# Minibinder substitutions against a Parcubacteria RNA methylase domain protein

The target was the ribosomal RNA adenine methylase transferase N-terminal domain-containing protein from the Parcubacteria group.

Target sequence: MSLIDFLKVARRDIKVGAVMPSSRFAVRKILSAVPDGLNKVFEYGPGDGVLTKELLTRLPEEGRLLAVESNPEFCAVLSLIDDPRLQVVKGDAREAENLAQAAGLEAFDLVISGIPFSLMTPAERSELVDVTHRLLRPGGVFLVYQVSPLMVPYLKKRFEVKTCLALLNIPPYFIMRARRP

Starting binder sequence: MISKEEFFRIQDEVNDSVEEELERENPDFPDSLSPEAQKRIMKAAIEAQDRFYEILIERLEKQ

Backbone model:
């Protein structure tokens, strides 16, 4: 099958409601929302580290990336990333303030998260937003990406929020860029 | 042939164009959590993918 023929079939399938596999577009769109000039980054729930590796390329030599991951298998995968700027902690993002303190880090430029906020209670979502606000420097960004805009009202209580969409993904992604004033 | 740079540029342009149209037609977007807004967003995602494939096909047919 030629590339043109493949594209015509894929286009037809989309029009009749067929679901296409996720693309790397969402990752590129998330990374486009990351601010310039990163020095200290906290990543909640990096999984297998796709974004983690990209974030490290944006840090200076003296930069730090703290990651909290609850899944021990993902922690093992992340430990294979050979970069002294990365510190992976097995834990829960709801303990982010304690974890940052234990790492001797504060005033982050970026906190980034794709964790499943839908599994948290409203109180837990609010608390995580409050904690994350305290962890960021003024002007720092909490970058949240999800298949739902669920977190927008929680983020707006503390942050100046700009939301954009990764529409070339099914389901589409919401990318919520929340700046601490 | 379509370069990697051109491929990404077309993706970004289509995504941003469809998102702008969605926002223009829905002034409360993205602050709305309504089921109606979610359906419009899914429709926009399908439209964006259709436009993207259309542009790729046209570029390849002109080469």
């Amino acid at each position: 099958m030629s590339l043109i023929d493949f594209l015509k079939v894929a286009r037809r399938d989309i029009k009749v409601g067929a679901v296409m596999p996720s693309s790397r577009f969402a990752v590129r769109k998330i990374l486009s929302a990351v601010p310039d000039g990163l020095n200290k980054v906290f990543e909640y729930g990096p999984g297998d580290g796709v974004l983690t590796k990209e974030l490290l390329t944006r840090l200076p030599e003296e930069g730090r990336l703290l990651a909290v991951e609850s899944n021990p298998e993902f922690c093992a995968v992340l430990s294979l990333i050979d970069d002294p700027r990365l510190q992976v902690v097995k834990g829960d993002a709801r303990e982010a303030e304690n974890l940052a303190q234990a790492a001797g880090l504060e005033a982050f430029d970026l906190v980034i998260s794709g964790i499943p906020f839908s599994l948290m209670t409203p109180a837990e979502r609010s608390e995580l937003v409050d904690v994350t606000h305290r962890l960021l420097r003024p002007g720092g960004v909490f970058l949240v990406y999800q298949v739902s805009p669920l977190m927008v009202p929680y983020l707006k209580k503390r942050f100046e929020v700009k939301t954009c969409l990764a529409l070339l993904n099914i389901p589409p992604y919401f990318i919520m860029r929340a700046r601490r004033p | 042939m379509i370069s990697k740079e051109e491929f990404f540029r077309i993706q970004d342009e289509v995504n941003d164009s469809v998102e702008e149209e969605l926002e223009r037609e829905n002034p409360d977007f993205p602050d709305s959590l309504s089921p109606e807004a979610q359906k419009r967003i899914m429709k926009a995602a399908i439209e964006a993918q259709d436009r993207f494939y259309e542009i790729l096909i046209e570029r390849l047919e002109k080469q």

All structures and binding changes described here were computed, not measured.

## Pro30 to Gln and Gln38 to Met

Substituting the binder's Pro30 with Gln and Gln38 with Met was predicted to strengthen binding. In the binder's loop, Gln30 kept proline's contact with target Thr163 and added a hydrogen bond to its backbone. In helix 2, Gln38 had lacked a steady partner, whereas the hydrophobic Met38 reached target Pro149 and Phe174. Either could have helped, and both entered the parent sequence.

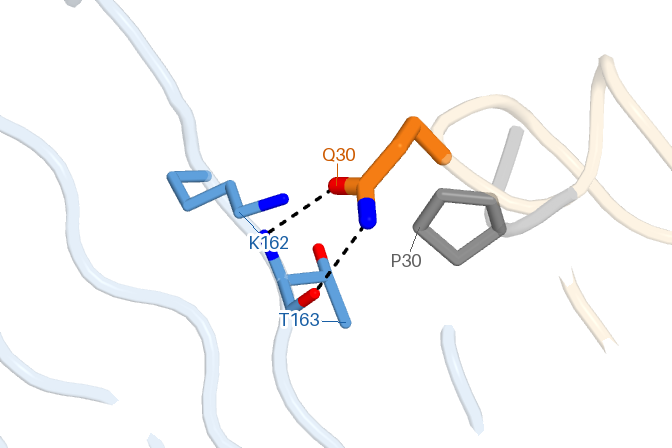
Pro30 to Gln beside target Lys162 and Thr163, with the old side chain in gray, the new in orange and target residues in blue. These views use one predicted model apiece and draw its polar contacts as dashes; the text counts only contacts that most of the models share.

## Phe8 to Asp and Ile46 to Phe

Phe8 to Asp with Ile46 to Phe scored level with the parent sequence. In helix 1, Asp8 still lay against target Arg28 and added salt bridges to it and Arg24. In helix 2, the larger Phe46 extended beyond target Ile14 to Gly17 and Ile170. The extra contacts brought no net gain, and neither substitution was kept.

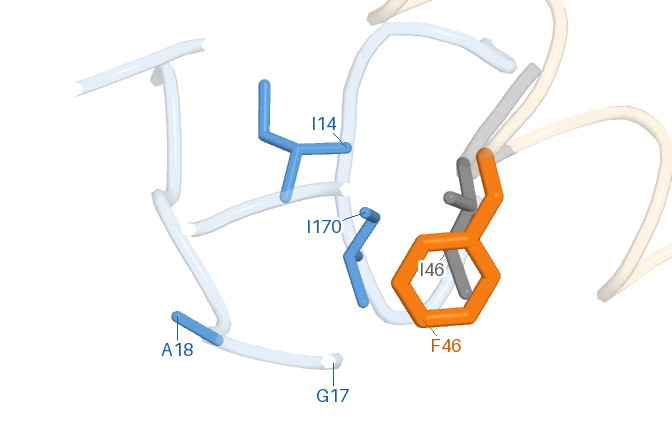
Ile46 to Phe near target Ile14, Gly17, Ala18 and Ile170.

## Asp31 to Leu and Tyr53 to Met

The calculation strongly disfavored Asp31 to Leu with Tyr53 to Met. No reliable binding arrangement emerged, so the new contacts were unknown. The loop's Asp31 had formed a salt bridge with target Lys156, while Tyr53 in helix 2 had nestled against target Leu7, Ala10, Arg11 and Ile14. Losing the charge, the ring or both may have been responsible.

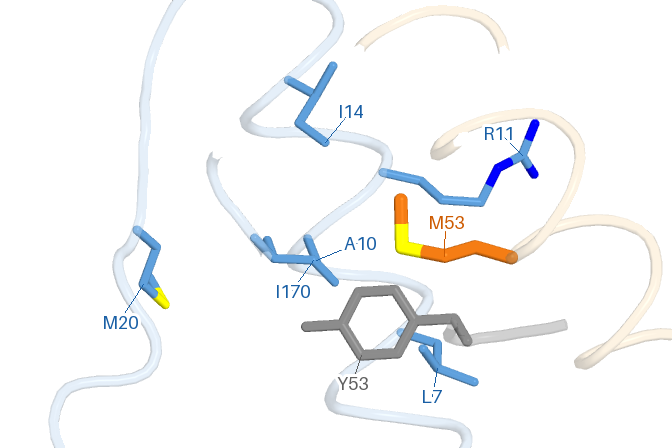
Tyr53 to Met with target Leu7, Ala10, Arg11, Ile14, Met20 and Ile170.

## Gln11 to Glu and Ile46 to Phe

Gln11 to Glu with Ile46 to Phe left predicted binding about the same. Glu11 in helix 1 still touched target Phe25 and Leu168, and turned a hydrogen bond with Arg28 into a salt bridge. Phe46 traded target Ile14 for Ile170, and binder Asp50 lost its bridge to target Lys15. Gains and losses may have cancelled, and the parent sequence stayed.

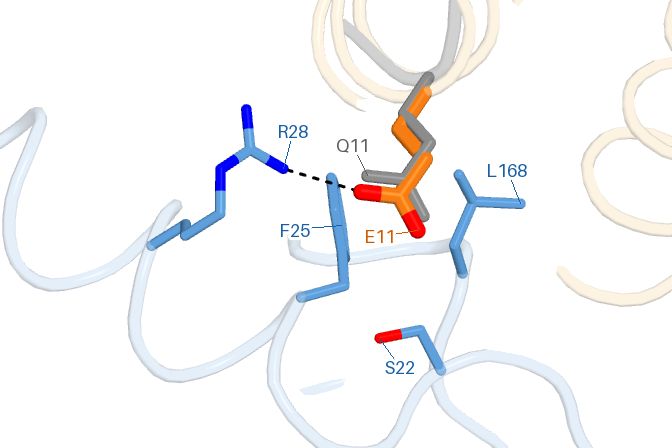
Gln11 to Glu near target Ser22, Phe25, Arg28 and Leu168.

## Phe8 to Asp and Gln49 to Met

The calculation was indifferent to Phe8 to Asp with Gln49 to Met. Asp8 again paired with target Arg24 and Arg28. Met49 in helix 2 retained glutamine's contacts with target Ile14 and Leu168 but exchanged Ile170 for Val19. This hydrophobic patch apparently accepted either long side chain. Neither substitution was carried forward.

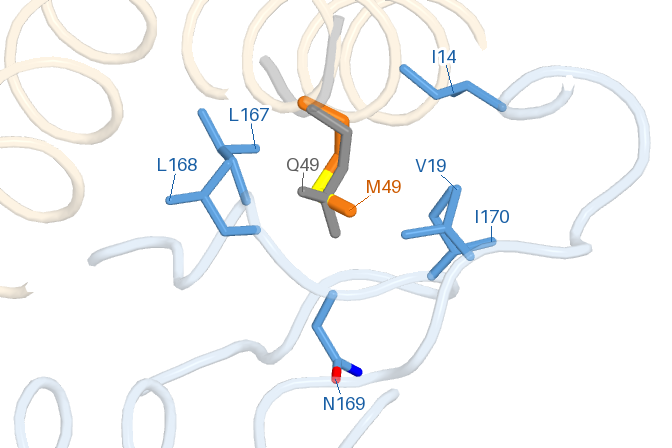
Gln49 to Met among target Ile14, Val19 and Leu167 through Ile170.

## Leu22 to Phe and Asp31 to Asn

Leu22 to Phe with Asp31 to Asn scored alongside the parent sequence and was not adopted. In helix 1, Phe22 rested on target Leu165, which leucine had only grazed. Asn31 replaced the salt bridge to target Lys156 with a hydrogen bond, suggesting that a charge was dispensable there.

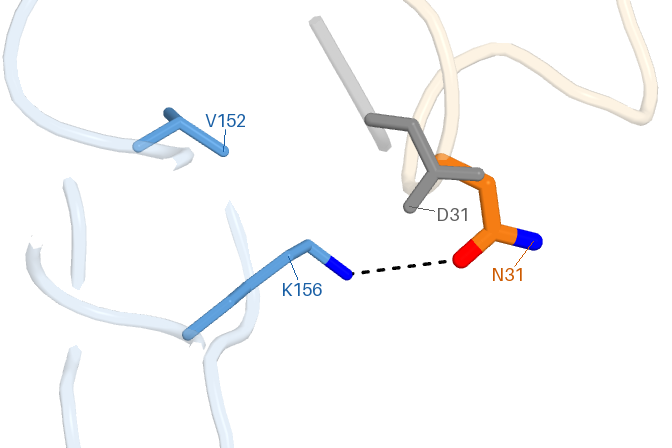
Asp31 to Asn beside target Val152 and Lys156.

## Phe52 to Arg and Tyr53 to Arg

Phe52 to Arg with Tyr53 to Arg gave a far poorer predicted binder, which could not be placed reliably on the target. Phe52 in helix 2 had only brushed target Leu168. Arginines plausibly suited neither the hydrophobic surface nor the positive charge of target Arg11. This second collapse on replacing Tyr53 pointed to its ring, though neither trial isolated it.

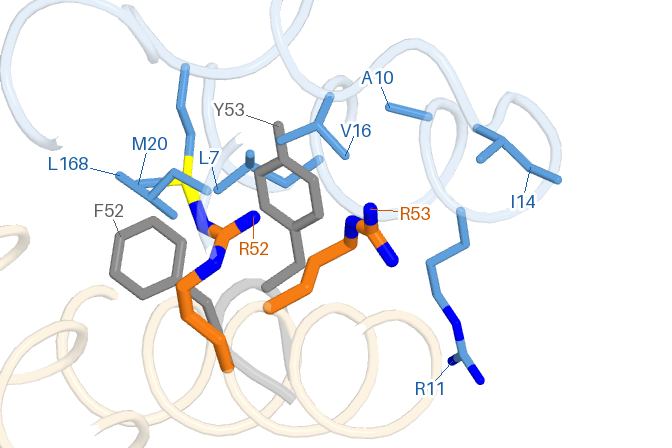
Phe52 to Arg and Tyr53 to Arg facing target Leu7, Ala10, Arg11, Ile14, Val16, Met20 and Leu168.

## Phe8 to Tyr and Asp50 to Gln

Phe8 to Tyr with Asp50 to Gln made little difference to predicted binding. Tyr8 lay against target Arg28 as phenylalanine had. The neutral Gln50 in helix 2 gave up salt bridges to target Arg11 and Lys15 and touched Ile14 instead, while binder Ile57 picked up Arg11. Those bridges seemed replaceable, but the parent sequence was retained.

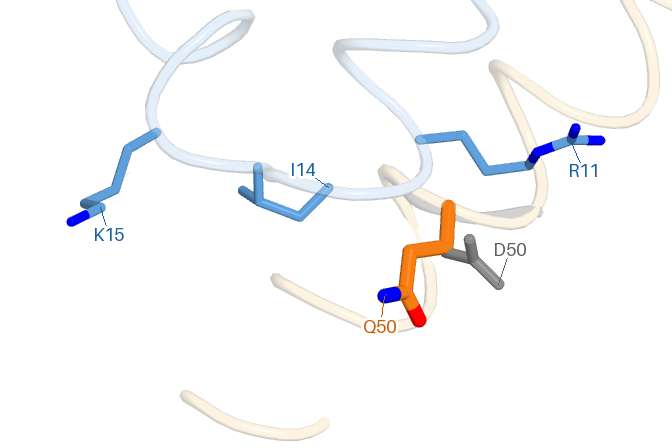
Asp50 to Gln near target Arg11, Ile14 and Lys15.

## Phe8 to Leu and Glu19 to Asp

Phe8 to Leu with Glu19 to Asp scored far below the parent sequence. The local contacts did not explain this: Leu8 still touched target Arg28, and Asp19 in helix 1 kept the hydrogen bond to the target's Leu165 backbone. The shorter acid may have drawn the binder out of position, since Gln30 lost its hydrogen bond to target Thr163 and Met42 left target Pro171.

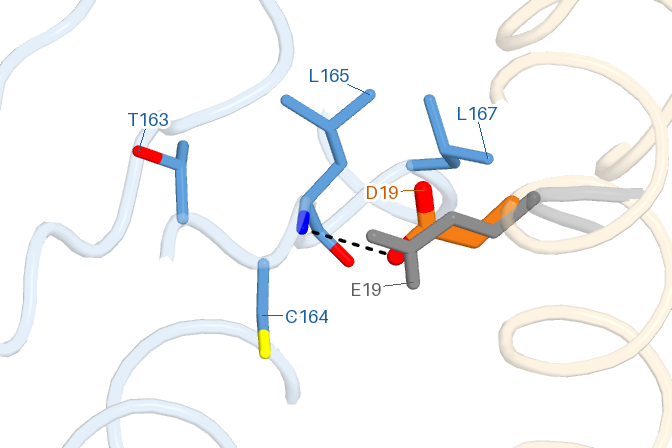
Glu19 to Asp beside target Thr163, Cys164, Leu165 and Leu167.

## Ala44 to Met and Ile57 to Trp

Ala44 to Met with Ile57 to Trp was predicted to weaken binding. In helix 2, Ala44 had touched target Leu167, and Ile57 had touched target Leu7 and Lys8. Neither replacement held a steady contact, and binder Asp50 lost its salt bridges. The added bulk may have kept the helix from lying close.

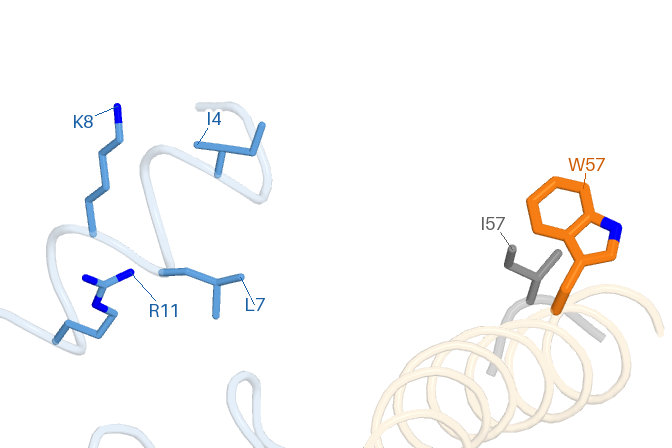
Ile57 to Trp near target Ile4, Leu7, Lys8 and Arg11.

## Gln30 to His and Ala45 to Leu

Gln30 to His with Ala45 to Leu was heavily disfavored by the calculation. His30 reproduced glutamine's contacts with target Thr163. Leu45 in helix 2 kept target Pro172 but swapped Leu167 for Met20. Binder Met38 also left target Pro149 and Phe174, and binder Ile41 left target Leu165. Crowding by leucine was therefore the likelier cause, though it was not tested alone.

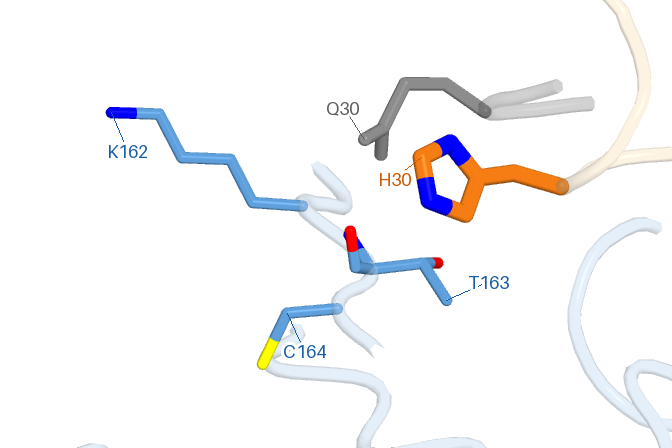
Gln30 to His beside target Lys162, Thr163 and Cys164.

## Phe29 to Gln and Leu33 to Val

Phe29 to Gln with Leu33 to Val was a much poorer predicted binder. In the loop, Gln29 lost the ring's contact with target Leu165, and Val33 met target Pro153 instead of Pro149. The binder shifted, pulling its Phe8 and Gln11 away from target Arg28. The original hydrophobic side chains may have helped hold it in register.

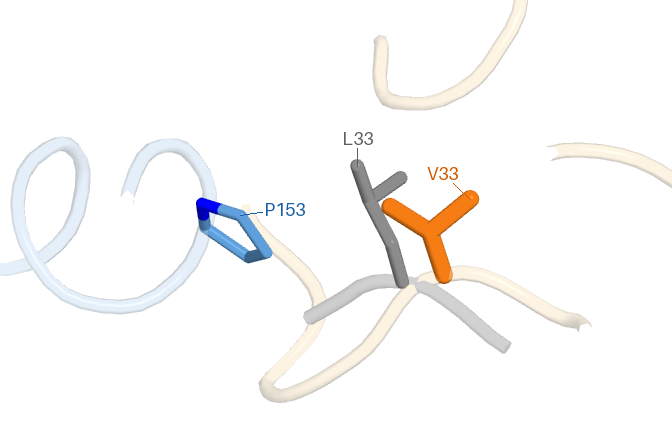
Leu33 to Val near target Pro153, with the old binder laid onto the new pose.

## Asp31 to Asn and Ile46 to Phe

Asp31 to Asn with Ile46 to Phe was favored by the calculation. Asn31 left target Lys156 to touch Val152 and hydrogen-bond with Thr163, while Phe46 moved from target Ile14 to Gly17 and Ile170. Binder Gln30 lost its hydrogen bond to Thr163 but replaced Phe29 against target Leu165. Each substitution had appeared in neutral trials with other partners, so the gain may have depended on the combination. Both joined the parent sequence.

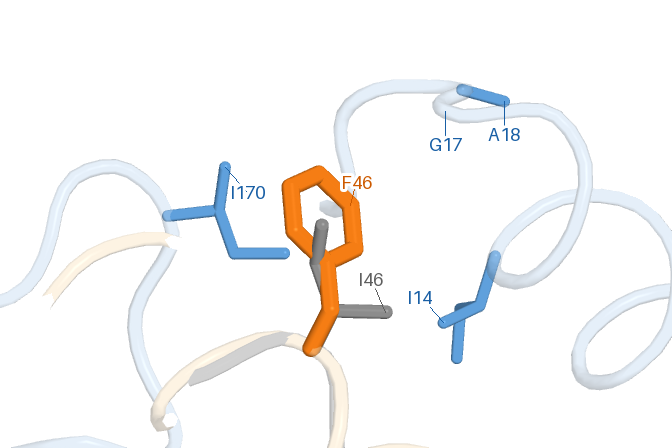
Ile46 to Phe beside target Ile14, Gly17, Ala18 and Ile170.

## Ser32 to Asp and Ile41 to Val

Ser32 to Asp with Ile41 to Val was predicted to weaken binding sharply. Asp32 in the loop only skimmed target Pro149, as serine had, and Val41 in helix 2 still met target Pro172 and Phe174. However, binder Asn31 lost target Val152 and Thr163. The new charge or the smaller side chain may have unseated the loop.

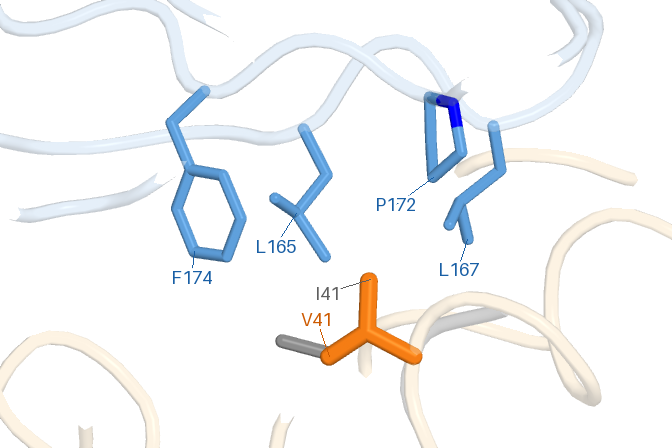
Ile41 to Val among target Leu165, Leu167, Pro172 and Phe174.

## Asn31 to Ala and Ser32 to Asp

Asn31 to Ala with Ser32 to Asp scored far below the parent sequence. Ala31 had no amide to bond with target Thr163 and made no lasting contact, and Asp32 gained nothing at target Pro149. As in the previous trial, binder Gln30 left target Leu165, casting suspicion on the shared Asp32 without isolating it.

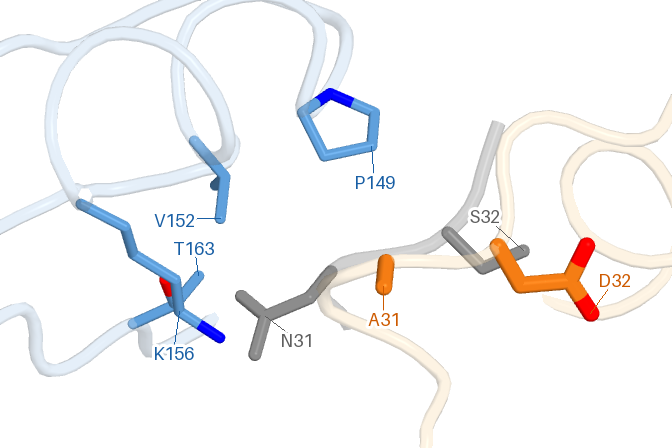
Asn31 to Ala and Ser32 to Asp near target Pro149, Val152, Lys156 and Thr163.

## Ile41 to Arg and Glu54 to Asp

The calculation strongly disfavored Ile41 to Arg with Glu54 to Asp. Arg41 brought a charge against target Leu165 and Phe174 and lost Pro172, while binder Met38 left target Ser148 and Pro149. Asp54 in helix 2 kept the salt bridge to target Arg11 but no longer packed against it. The charge in a hydrophobic patch seemed the likelier problem.

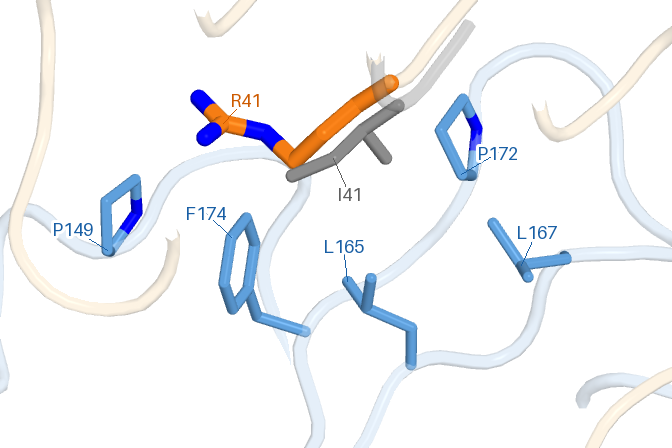
Ile41 to Arg among target Pro149, Leu165, Leu167, Pro172 and Phe174.

## The best design and what the predictions favored

The best design carried Pro30 to Gln, Asp31 to Asn, Gln38 to Met and Ile46 to Phe. It was a far better predicted binder than the start, with a confidently modelled interface.

Final binder sequence: MISKEEFFRIQDEVNDSVEEELERENPDFQNSLSPEAMKRIMKAAFEAQDRFYEILIERLEKQ

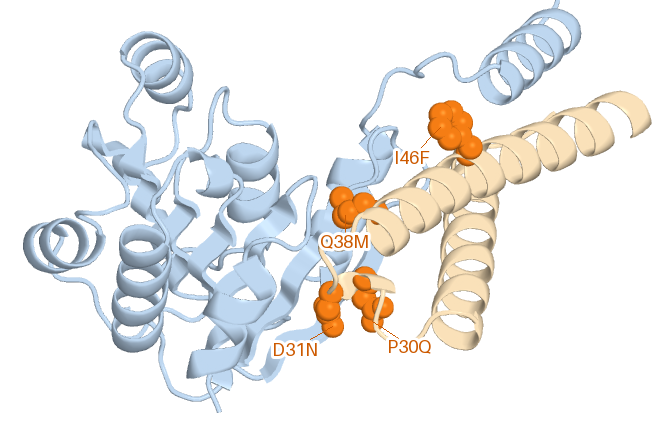
The final complex, with the target in pale blue, the binder in pale orange and the substituted side chains as orange spheres.

The predictions favored hydrophobic cover for the target's Pro149, Leu167, Ile170, Pro172 and Phe174, supplied by binder Leu33, Met38, Ile41 and Phe46 alongside the small Ala44 and Ala45. Binder Tyr53 and Ile57 covered the target helix around Leu7. Along the target strand, the favored arrangement was polar, with binder Gln30 and Asn31 at Thr163, and binder Asn15 and Glu19 hydrogen-bonding to the backbone at Leu165. Extra salt bridges to target Arg24 and Arg28 brought no evident gain, and binder positions 8, 49 and 50 tolerated alternatives.

Because substitutions came in pairs, the warnings were tentative. The predictions argued against replacing binder Tyr53, enlarging Ala44, Ala45 or Ile57, shortening Glu19, trimming Phe29 and Leu33, shrinking or charging Ile41, and placing Asp at position 32.